The target is a NUDIX domain-containing protein from Pseudohoeflea.

Target sequence: MNTETPRAVSAIVRRGEHYLLVLRANPPARNMYAFPGGRVDPNEDAKTAAMRELAEETGIIATEARAYATYDLTADRQADEPHYHLTVFEVTEPGTVEPVAMDDAAALGWFRISETGKLSMPASMHACFAKLAAGRV

Starting antibody Fv, numbered sequentially along each chain (H: marks heavy-chain residues, L: light-chain residues, and target residues have no prefix): VH: EVQLQESGPGLVQPSQSLSITCTVSGFSGKVSRSHWVRQSPGKGLEWLGVIYIKIYRSYNAAFISRLSISKDNSKSQVFFKMNSLQTNDTAIYFCVRSYRRHYNLAYWGQGTLVTVSA VL: DVLMTQTPLSLPVSLGDQASISCRSSQTFLDYEGNNMLEWYLQKPGQSPKLLIYKLSNRYSGVPDRFSGSGSGTDFTLKISRVEAADLGVYYCFQSLQSPWTFGGGTKLEIK

Predicted starting complex, target first:
């Protein structure tokens, strides 16, 4: 019996030189910063899931999303953990909505890439910002 | 305190459409999702689908061809429509709300019985 | 669809007994953050289901500490340390990781 690989998504929101991050309120990622994001739900494509999660976490309604990076993840758990596929999307949004921390987020913050090295973030977030930094040189 | 109340037709003939309205009160302003679940003697509890913020929705694949969930936030209402009913669609239909990250079905309406009979 | 098999189908008890209800699944429910997306519900006669346990072992608000959830892999258990009359009804496990989200068939807790 084959197990489907679960999928996760996140959304890069950039305004000027600042990137939107959410601070997680609840375990297991409590007090870690990440892009807004979550799981892909039943009969939902990854692009739609990223835009939906962004709207639910922050109130920002994106108009478009493009796949930016993909990471293979293992849940931070006991041995024999399944692999996960994380797809990170760059979104296009009007820039007119002031984001609000909602639900699982303790806070929101806008950070320049140079400021992210000090943040507690998952390894995939550090990798993603390294890629963003390389692309912006 | 969150309260949910379903309002539906009770009796529906085969091949017709079912429409149910869920009225939500006591919502705290936190992000929540509205689910639909039904319960029948033959199949027990079945998750049917969910509506999120704005137009985002997710459906059980078994129902996706005939199910539509929508909402009107200004009236605090969620709408369920299912087409092409058959007698085995006879069930109690519940509207259910959850908080996003927990995926728990924490707030259930009382349910409305829908009987599909010729 | 993920098959959720509950045993026993009916569990007769005397008040004050410990009760144990099993749920077995065809797949695991660990999400990318390490959460086990397994829940337990109680439906009393004539009522809607009520959430008891979420994320495997967390009691929902107002649920007495005589209820406990546990498990690993594909085997999950709900225990009730001292059954009371208010605990009678049908218990369902539920998973919210694999598409579509599915319930178990139920276990009826009833008086001997």
């Amino acid at each position: 019996m084959n197990t489907e690989t679960p999928r996760a998504v996140s959304a890069i929101v950039r305004r000027g030189e600042h990137y939107l991050l959410v601070l997680r309120a609840n375990p297991p990622a409590r007090n870690m910063y990440a892009f807004p994001g979550g799981r892909v739900d039943p009969n939902e494509d990854a692009k739609t899931a990223a835009m939906r999660e962004l709207a639910e976490e922050t109130g920002i309604i994106a108009t478009e999303a493009r796949a930016y990076a993909t990471y293979d993840l293992t849940a931070d758990r006991q041995a024999d953990e399944p692999h996960y596929h994380l797809t990170v999307f760059e979104v296009t949004e009007p820039g007119t909505v002031e984001p609000v921390a909602m639900d699982d987020a303790a806070a929101l913050g806008w950070f320049r890439i140079s400021e992210t090295g000090k943040l507690s973030m998952p390894a995939s977030m550090h990798a993603c910002f390294a890629k963003l930094a390389a692309g912006r040189v | 305190e969150v309260q949910l109340q379903e309002s539906g037709p009770g009796l529906v003939q085969p091949s017709q459409s079912l429409s149910i309205t869920c009225t939500v009160s006591g919502f705290s302003g936190k992000v929540s999702r509205s689910h639909w679940v039904r319960q029948s003697p033959g199949k027990g509890l079945e998750w049917l689908g969910v509506i999120y913020i704005k137009i985002y929705r997710s459906y059980n694949a078994a129902f996706i061809s005939r199910l539509s969930i929508s909402k009107d936030n200004s009236k605090s209402q969620v709408f369920f429509k299912m087409n092409s009913l058959q007698t085995n669609d006879t069930a109690i239909y519940f509207c259910v709300r959850s908080y996003r990250r927990h995926y728990n079905l924490a707030y259930w309406g009382q349910g409305t019985l829908v009987t599909v009979s010729a | 669809d993920v098959l959720m098999t509950q045993t026993p189908l009916s569990l007769p008890v005397s008040l004050g007994d410990q009760a144990s209800i099993s749920c077995r699944s065809s797949q695991t429910f660990l999400d990318y953050e390490g959460n086990n997306m397994l829940e337990w519900y109680l439906q009393k006669p004539g009522q809607s289901p009520k959430l008891l346990i979420y994320k495997l072992s967390n009691r929902y608000s107002g649920v007495p500490d005589r209820f406990s959830g546990s498990g690993s892999g594909t085997d999950f258990t709900l225990k009730i340390s001292r059954v009371e009359a208010a605990d009678l009804g049908v218990y369902y496990c539920f998973q919210s990781l694999q598409s579509p989200w599915t319930f178990g068939g139920g276990t009826k807790l009833e008086i001997k």

Every structure and binding outcome here is a computed prediction, with no measurement behind it.

Round 1 mutates H:tyrosine 99 to asparagine and L:aspartate 31 to valine. The tyrosine, in CDR-H3, grazes Asp103, while the aspartate, in CDR-L1, lies lightly against Arg39, Ala75 and Tyr84. Predicted affinity falls sharply, and the starting design remains the parent sequence. The variant cannot be placed reliably on the target. Such faint contacts hardly explain this, though either residue might support its loop's shape.

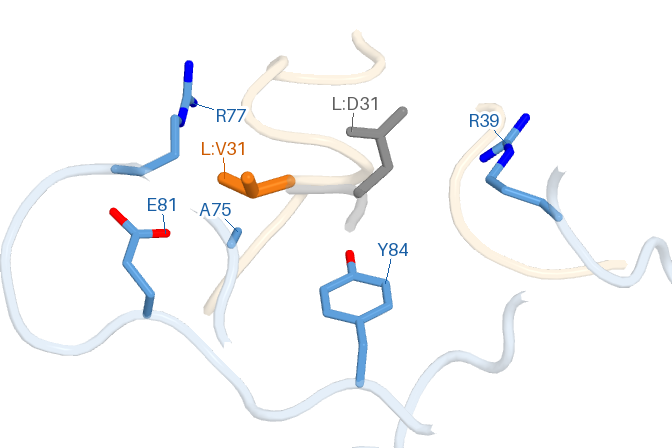
L:Asp31 to valine near Arg39, Ala75 and Tyr84, with the old side chain gray, the new one orange and target residues blue. Each close-up shows one of several predicted models, with close polar atoms joined by dashes; the text follows the consensus of the predictions, so the two can differ.

Round 2 changes H:arginine 100 to lysine, H:tyrosine 103 to tryptophan and L:leucine 30 to valine. H:Arg100 forms salt bridges with Glu53, Glu57 and Asp103, H:Tyr103 rests on Arg39, and L:Leu30 on Arg77. The modelled interface deteriorates badly, leaving no dependable binding mode. Lysine keeps the charge but may not span several carboxylates as a guanidinium group can, although the other mutations could be equally responsible.

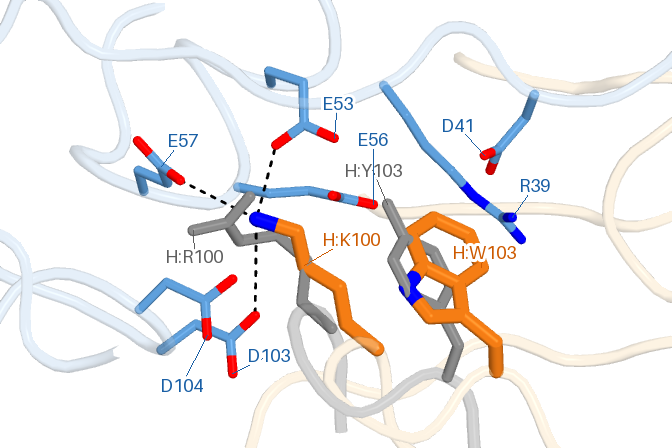
H:Arg100 to lysine and H:Tyr103 to tryptophan, with Arg39, Glu53, Glu57 and Asp103.

Round 3 takes H:lysine 54 to glycine and L:tryptophan 101 to arginine. The CDR-H2 lysine leans on Ile61, and the CDR-L3 tryptophan covers Asp41 and Pro42. Predicted affinity rises, and this becomes the parent sequence. The glycine makes no lasting contact, while L:Arg101 stays against Pro42 and forms a salt bridge with Asp41. Elsewhere, L:Glu33 pairs with Arg24 and L:Ser99 hydrogen-bonds to Asn43, though some heavy-chain packing on Asp41 and Pro42 goes. Giving Asp41 another positive partner plausibly helps, but the glycine's share cannot be separated.

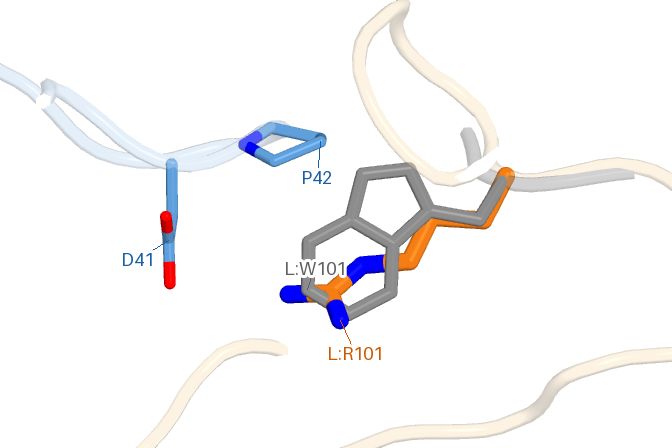
L:Trp101 to arginine beside Asp41 and Pro42.

In round 4, the mutations are H:isoleucine 53 to threonine and L:leucine 97 to valine. The isoleucine sits on the target helix at Ala55 and Glu56, and the leucine lies against Arg39. Predicted affinity is lower, so both are dropped. Threonine retains only Glu56, valine just brushes Arg39 and Pro42, and the L:Glu33 salt bridge disappears. Both shorter side chains probably bury less nonpolar surface.

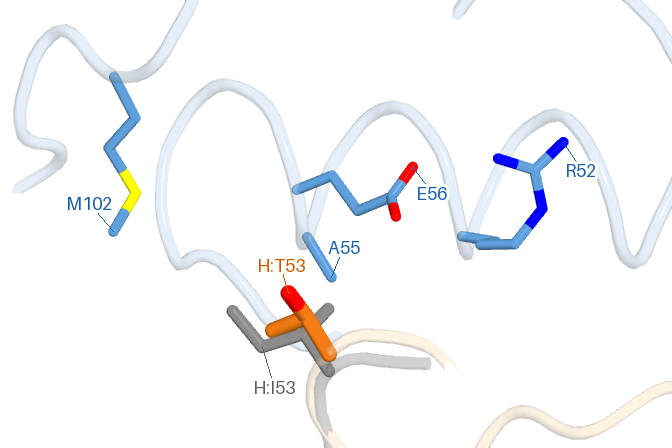
H:Ile53 to threonine near Ala55 and Glu56.

Round 5 mutates H:tyrosine 52 to proline, H:isoleucine 53 to tryptophan and H:tyrosine 59 to phenylalanine, all in CDR-H2. H:Tyr52 hydrogen-bonds to Asp41 and lies against Arg52, H:Ile53 covers Ala55 and Glu56, and H:Tyr59 skims Asn43. The combination is expected to reduce affinity greatly and yields no convincing complex. Proline cannot supply the tyrosine's hydrogen bond and may distort the loop, while tryptophan could crowd the helix.

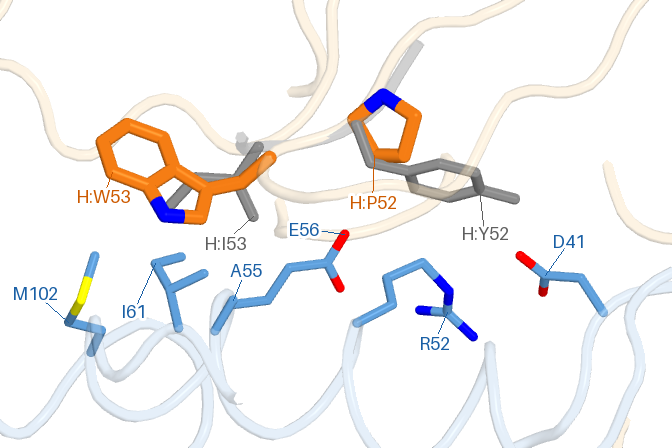
H:Tyr52 to proline and H:Ile53 to tryptophan, with Asp41, Arg52, Ala55 and Glu56.

Round 6 combines H:tyrosine 59 to phenylalanine, L:tyrosine 32 to arginine and L:arginine 101 to lysine. Besides the light touch of H:Tyr59 on Asn43 and the L:Arg101 bridge to Asp41, this involves L:Tyr32, which nestles among Ala8, Pro28, Gly38, Arg39 and Tyr84. Predicted affinity is far lower, and the model settles on no clear pose. One plausible cause is the exchange of a well-packed ring for a positive charge near Arg39.

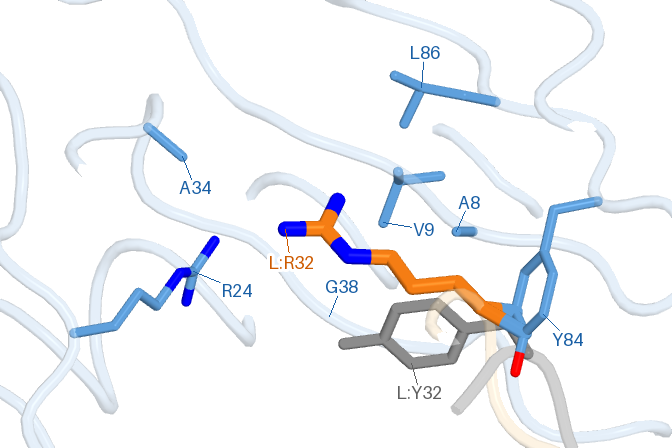
L:Tyr32 to arginine among Ala8, Arg24, Gly38 and Tyr84.

Round 7 changes H:arginine 33 to glutamate, H:tyrosine 56 to lysine and H:arginine 100 to serine. H:Arg33 pairs with Asp41 and Glu56, and H:Tyr56 lies along Thr48, Met51 and Arg52. H:Arg100 now engages Glu53, Glu56, Glu57, Asp103 and Asp104. The modelled interface deteriorates severely, with no trustworthy placement. Electrostatics offers a likely explanation, since the acidic patch loses both arginines and faces a glutamate, while the new lysine would sit near Arg52.

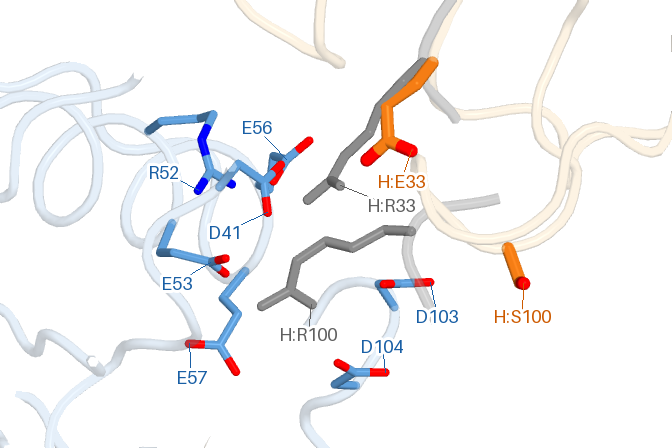
H:Arg33 to glutamate and H:Arg100 to serine, with Asp41, Glu53, Glu56, Glu57 and Asp103.

Round 8 mutates L:proline 100 to asparagine, at a CDR-L3 position that only just reaches Asn43. Predicted affinity is higher, and the variant takes over as the parent sequence. The asparagine hydrogen-bonds to Asn43, which proline's side chain cannot do. The gain belongs to this mutation alone, and probably reflects that bond, perhaps along with a freer backbone.

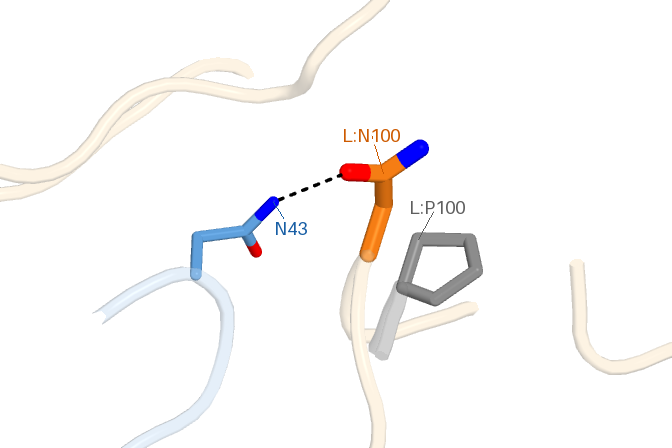
L:Pro100 to asparagine beside Asn43.

Round 9 pairs H:arginine 101 to glycine with L:asparagine 100 to phenylalanine. The arginine hydrogen-bonds to Asn26 and forms a salt bridge with Asp104, and the asparagine holds Asn43. Predicted affinity drops steeply, and no credible pose emerges. Neither replacement can make those side-chain bonds, and glycine may also loosen CDR-H3.

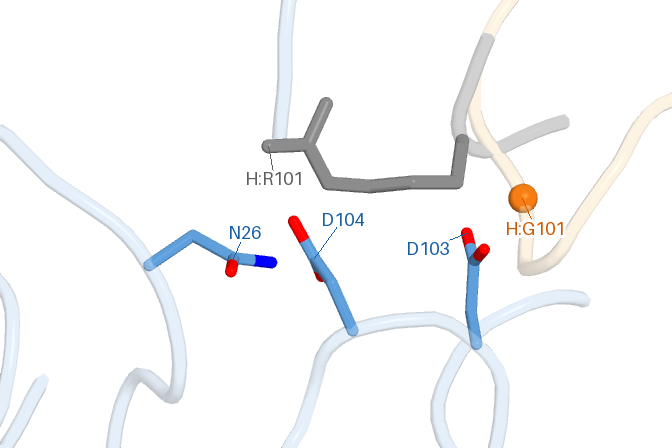
H:Arg101 to glycine near Asn26, Asp103 and Asp104.

Round 10 brings H:isoleucine 53 to valine, L:leucine 30 to proline and L:glutamate 33 to leucine. H:Ile53 meets Ala55 and Glu56, L:Leu30 now touches Pro82, and L:Glu33 bridges to Arg24 while resting on Pro27 and Pro28. Together they are expected to reduce affinity and are not kept. Valine preserves the helix contacts, but the proline only grazes Pro6 and the new leucine retains just Pro28. L:Tyr32 also loses Pro28 and L:Ser99 loses Pro42, suggesting a looser light-chain fit, though the smaller valine may contribute.

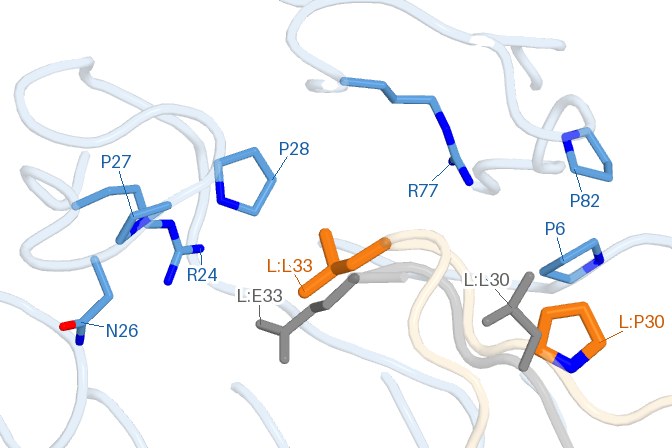
L:Leu30 to proline and L:Glu33 to leucine, with Pro6, Arg24, Pro28 and Pro82.

Round 11 mutates L:glutamine 98 to arginine and L:asparagine 100 to serine. The glutamine is in marginal contact with Glu4 and Pro42, and the asparagine is bonded to Asn43. Predicted affinity falls, leaving the parent sequence unchanged. The arginine remains as marginal as the glutamine, serine still hydrogen-bonds to Asn43, and L:Ser99 slips off Pro42. These small differences do not clearly explain the decline.

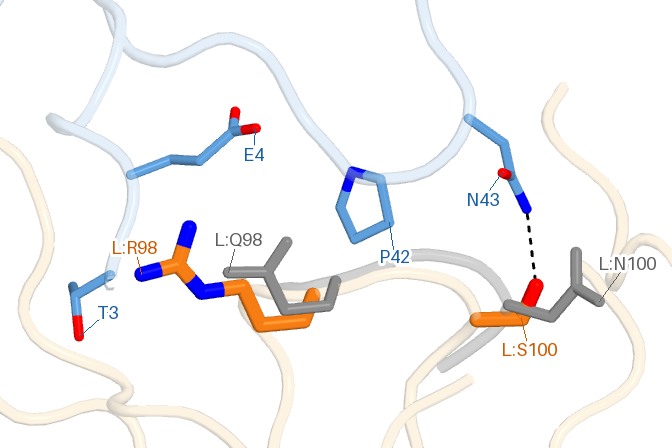
L:Gln98 to arginine and L:Asn100 to serine, with Glu4, Pro42 and Asn43.

Round 12 changes H:serine 34 to aspartate, at a CDR-H1 position with no persistent target contact. Predicted affinity is essentially unchanged, and the serine stays. Aspartate does not reach the target either, which probably explains the indifference, although L:Leu30 loses touch with Pro82.

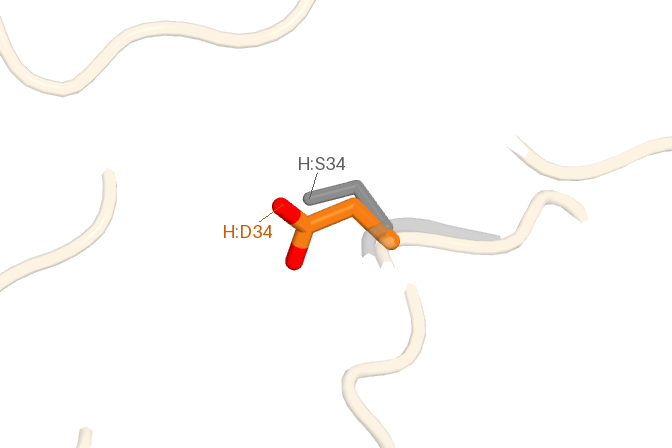
H:Ser34 to aspartate, with no target residue close enough to draw.

Round 13 introduces H:arginine 101 to tryptophan, L:aspartate 31 to threonine and L:tyrosine 32 to histidine. H:Arg101 engages Asn26 and Asp104, and L:Asp31 brushes Pro6, Arg39 and Pro82. L:Tyr32 fills its niche by Ala8 and Tyr84, with a backbone hydrogen bond to Arg77. Predicted affinity is much lower, and the complex is too uncertain to read. Losing the arginine's charge and shrinking the ring are both reasonable suspects.

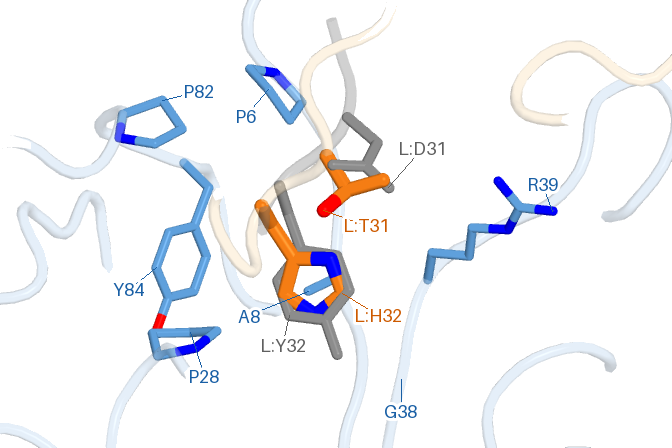
L:Asp31 to threonine and L:Tyr32 to histidine, with Pro6, Ala8, Arg39 and Tyr84.

Round 14 takes H:tyrosine 52 to leucine, H:arginine 100 to leucine and L:asparagine 100 to lysine. These residues bond, respectively, to Asp41, the acidic cluster around Glu57, and Asn43. The modelled interface deteriorates drastically, and no pose is well supported. Leucine can replace neither the tyrosine hydroxyl nor the arginine's charge, so the carboxylates would presumably be left short of partners.

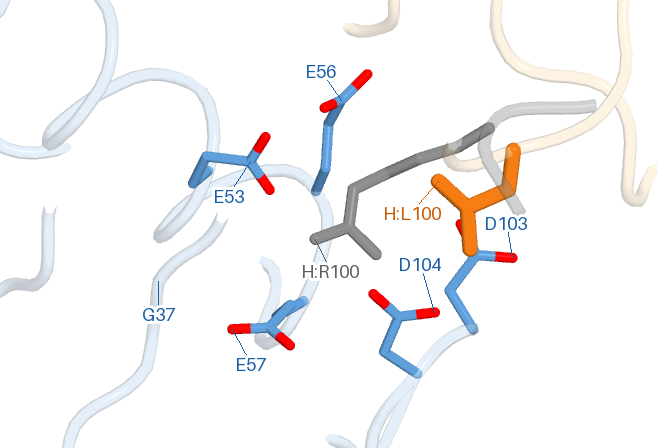
H:Arg100 to leucine among Glu53, Glu56, Glu57, Asp103 and Asp104.

Round 15 mutates H:isoleucine 55 to proline, L:glutamine 27 to asparagine and L:glutamine 98 to arginine. The isoleucine has no stable target contact, L:Gln27 skims Asn2, and L:Gln98 skims Glu4 and Pro42. This set is expected to enhance affinity and becomes the parent sequence. H:Pro55 packs against Ile61, L:Asn27 remains peripheral, and L:Arg98 now forms a salt bridge with Glu4. H:Tyr59 and L:Ser99 gain backbone-mediated hydrogen bonds with Asn43, while H:Tyr56 leaves Thr48, H:Ser58 releases Pro42 and L:Glu33 loses Arg24. The new packing and charge pair may both help, but the same arginine made no bridge in round 11, so its value seems to depend on context.

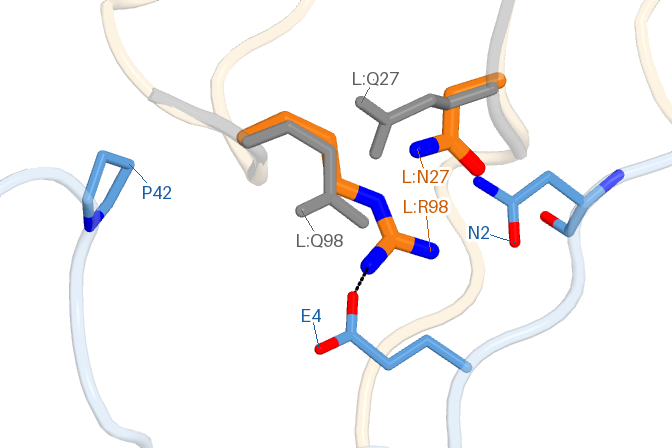
L:Gln98 to arginine and L:Gln27 to asparagine, with Asn2, Glu4 and Pro42.

Round 16 changes H:isoleucine 53 to threonine on its own, where the isoleucine still rests on Ala55 and Glu56. Predicted affinity falls, and the isoleucine is retained. Threonine keeps both contacts, H:Tyr52 gains Glu56 and H:Ser58 regains Pro42, but H:Val31 loses its packing on Glu56, Met102 and Asp103. Isoleucine's nonpolar bulk probably helps seat the neighbouring loop, consistent with the setbacks in rounds 4 and 10.

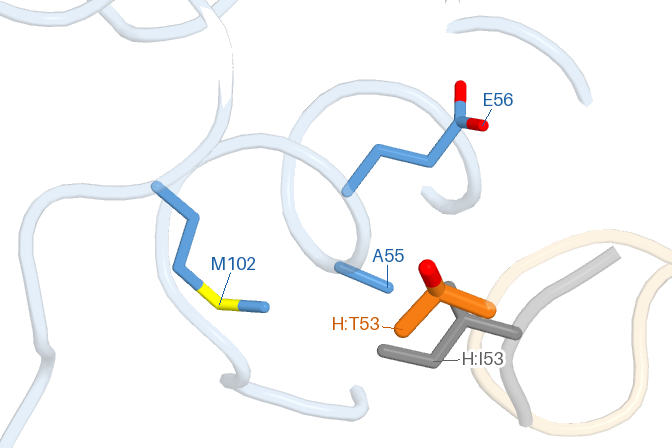
H:Ile53 to threonine near Ala55, Glu56 and Met102.

The best design is that of round 15, with a confidently modelled interface and far higher predicted affinity than the start. It carries H:Gly54, H:Pro55, L:Asn27, L:Arg98, L:Asn100 and L:Arg101.

Final sequence: VH: EVQLQESGPGLVQPSQSLSITCTVSGFSGKVSRSHWVRQSPGKGLEWLGVIYIGPYRSYNAAFISRLSISKDNSKSQVFFKMNSLQTNDTAIYFCVRSYRRHYNLAYWGQGTLVTVSA VL: DVLMTQTPLSLPVSLGDQASISCRSSNTFLDYEGNNMLEWYLQKPGQSPKLLIYKLSNRYSGVPDRFSGSGSGTDFTLKISRVEAADLGVYYCFQSLRSNRTFGGGTKLEIK

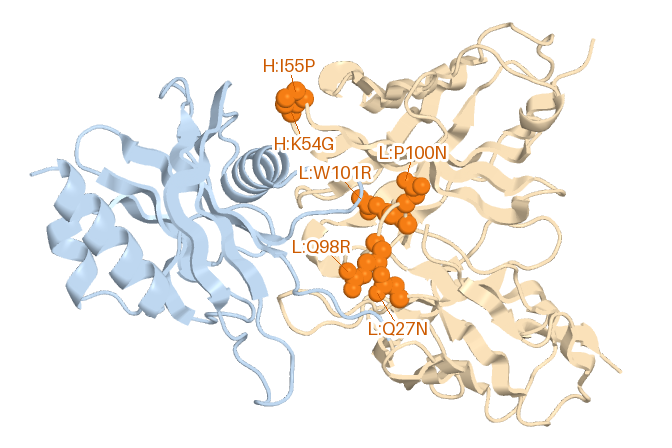
The final complex, with the target pale blue, the binder pale orange and side chains that differ from the start as orange spheres.

For this target, the predictions favor arginines facing the acidic surface: H:Arg100 among Glu53, Glu56, Glu57, Asp103 and Asp104, H:Arg101 by Asp104, and H:Arg33 and L:Arg101 at Asp41. They also favor tyrosines, with H:Tyr52 bonded to Asp41, H:Tyr56 along Met51 and Arg52, and L:Tyr32 between Ala8, Arg39 and Tyr84. Most of these were only replaced in combination, so their individual importance is inferred.

Single mutations give firmer support to nonpolar isoleucine over threonine at H:53, and to asparagine over proline at L:100, beside Asn43. Proline at H:55 and arginine at L:98 may add useful contacts at the rim. The predictions argue against stripping or reversing charge opposite the acidic patch, replacing the well-packed tyrosines, and shortening the nonpolar side chains that rest on the target. Even arginine to lysine appears only in variants that fare much worse.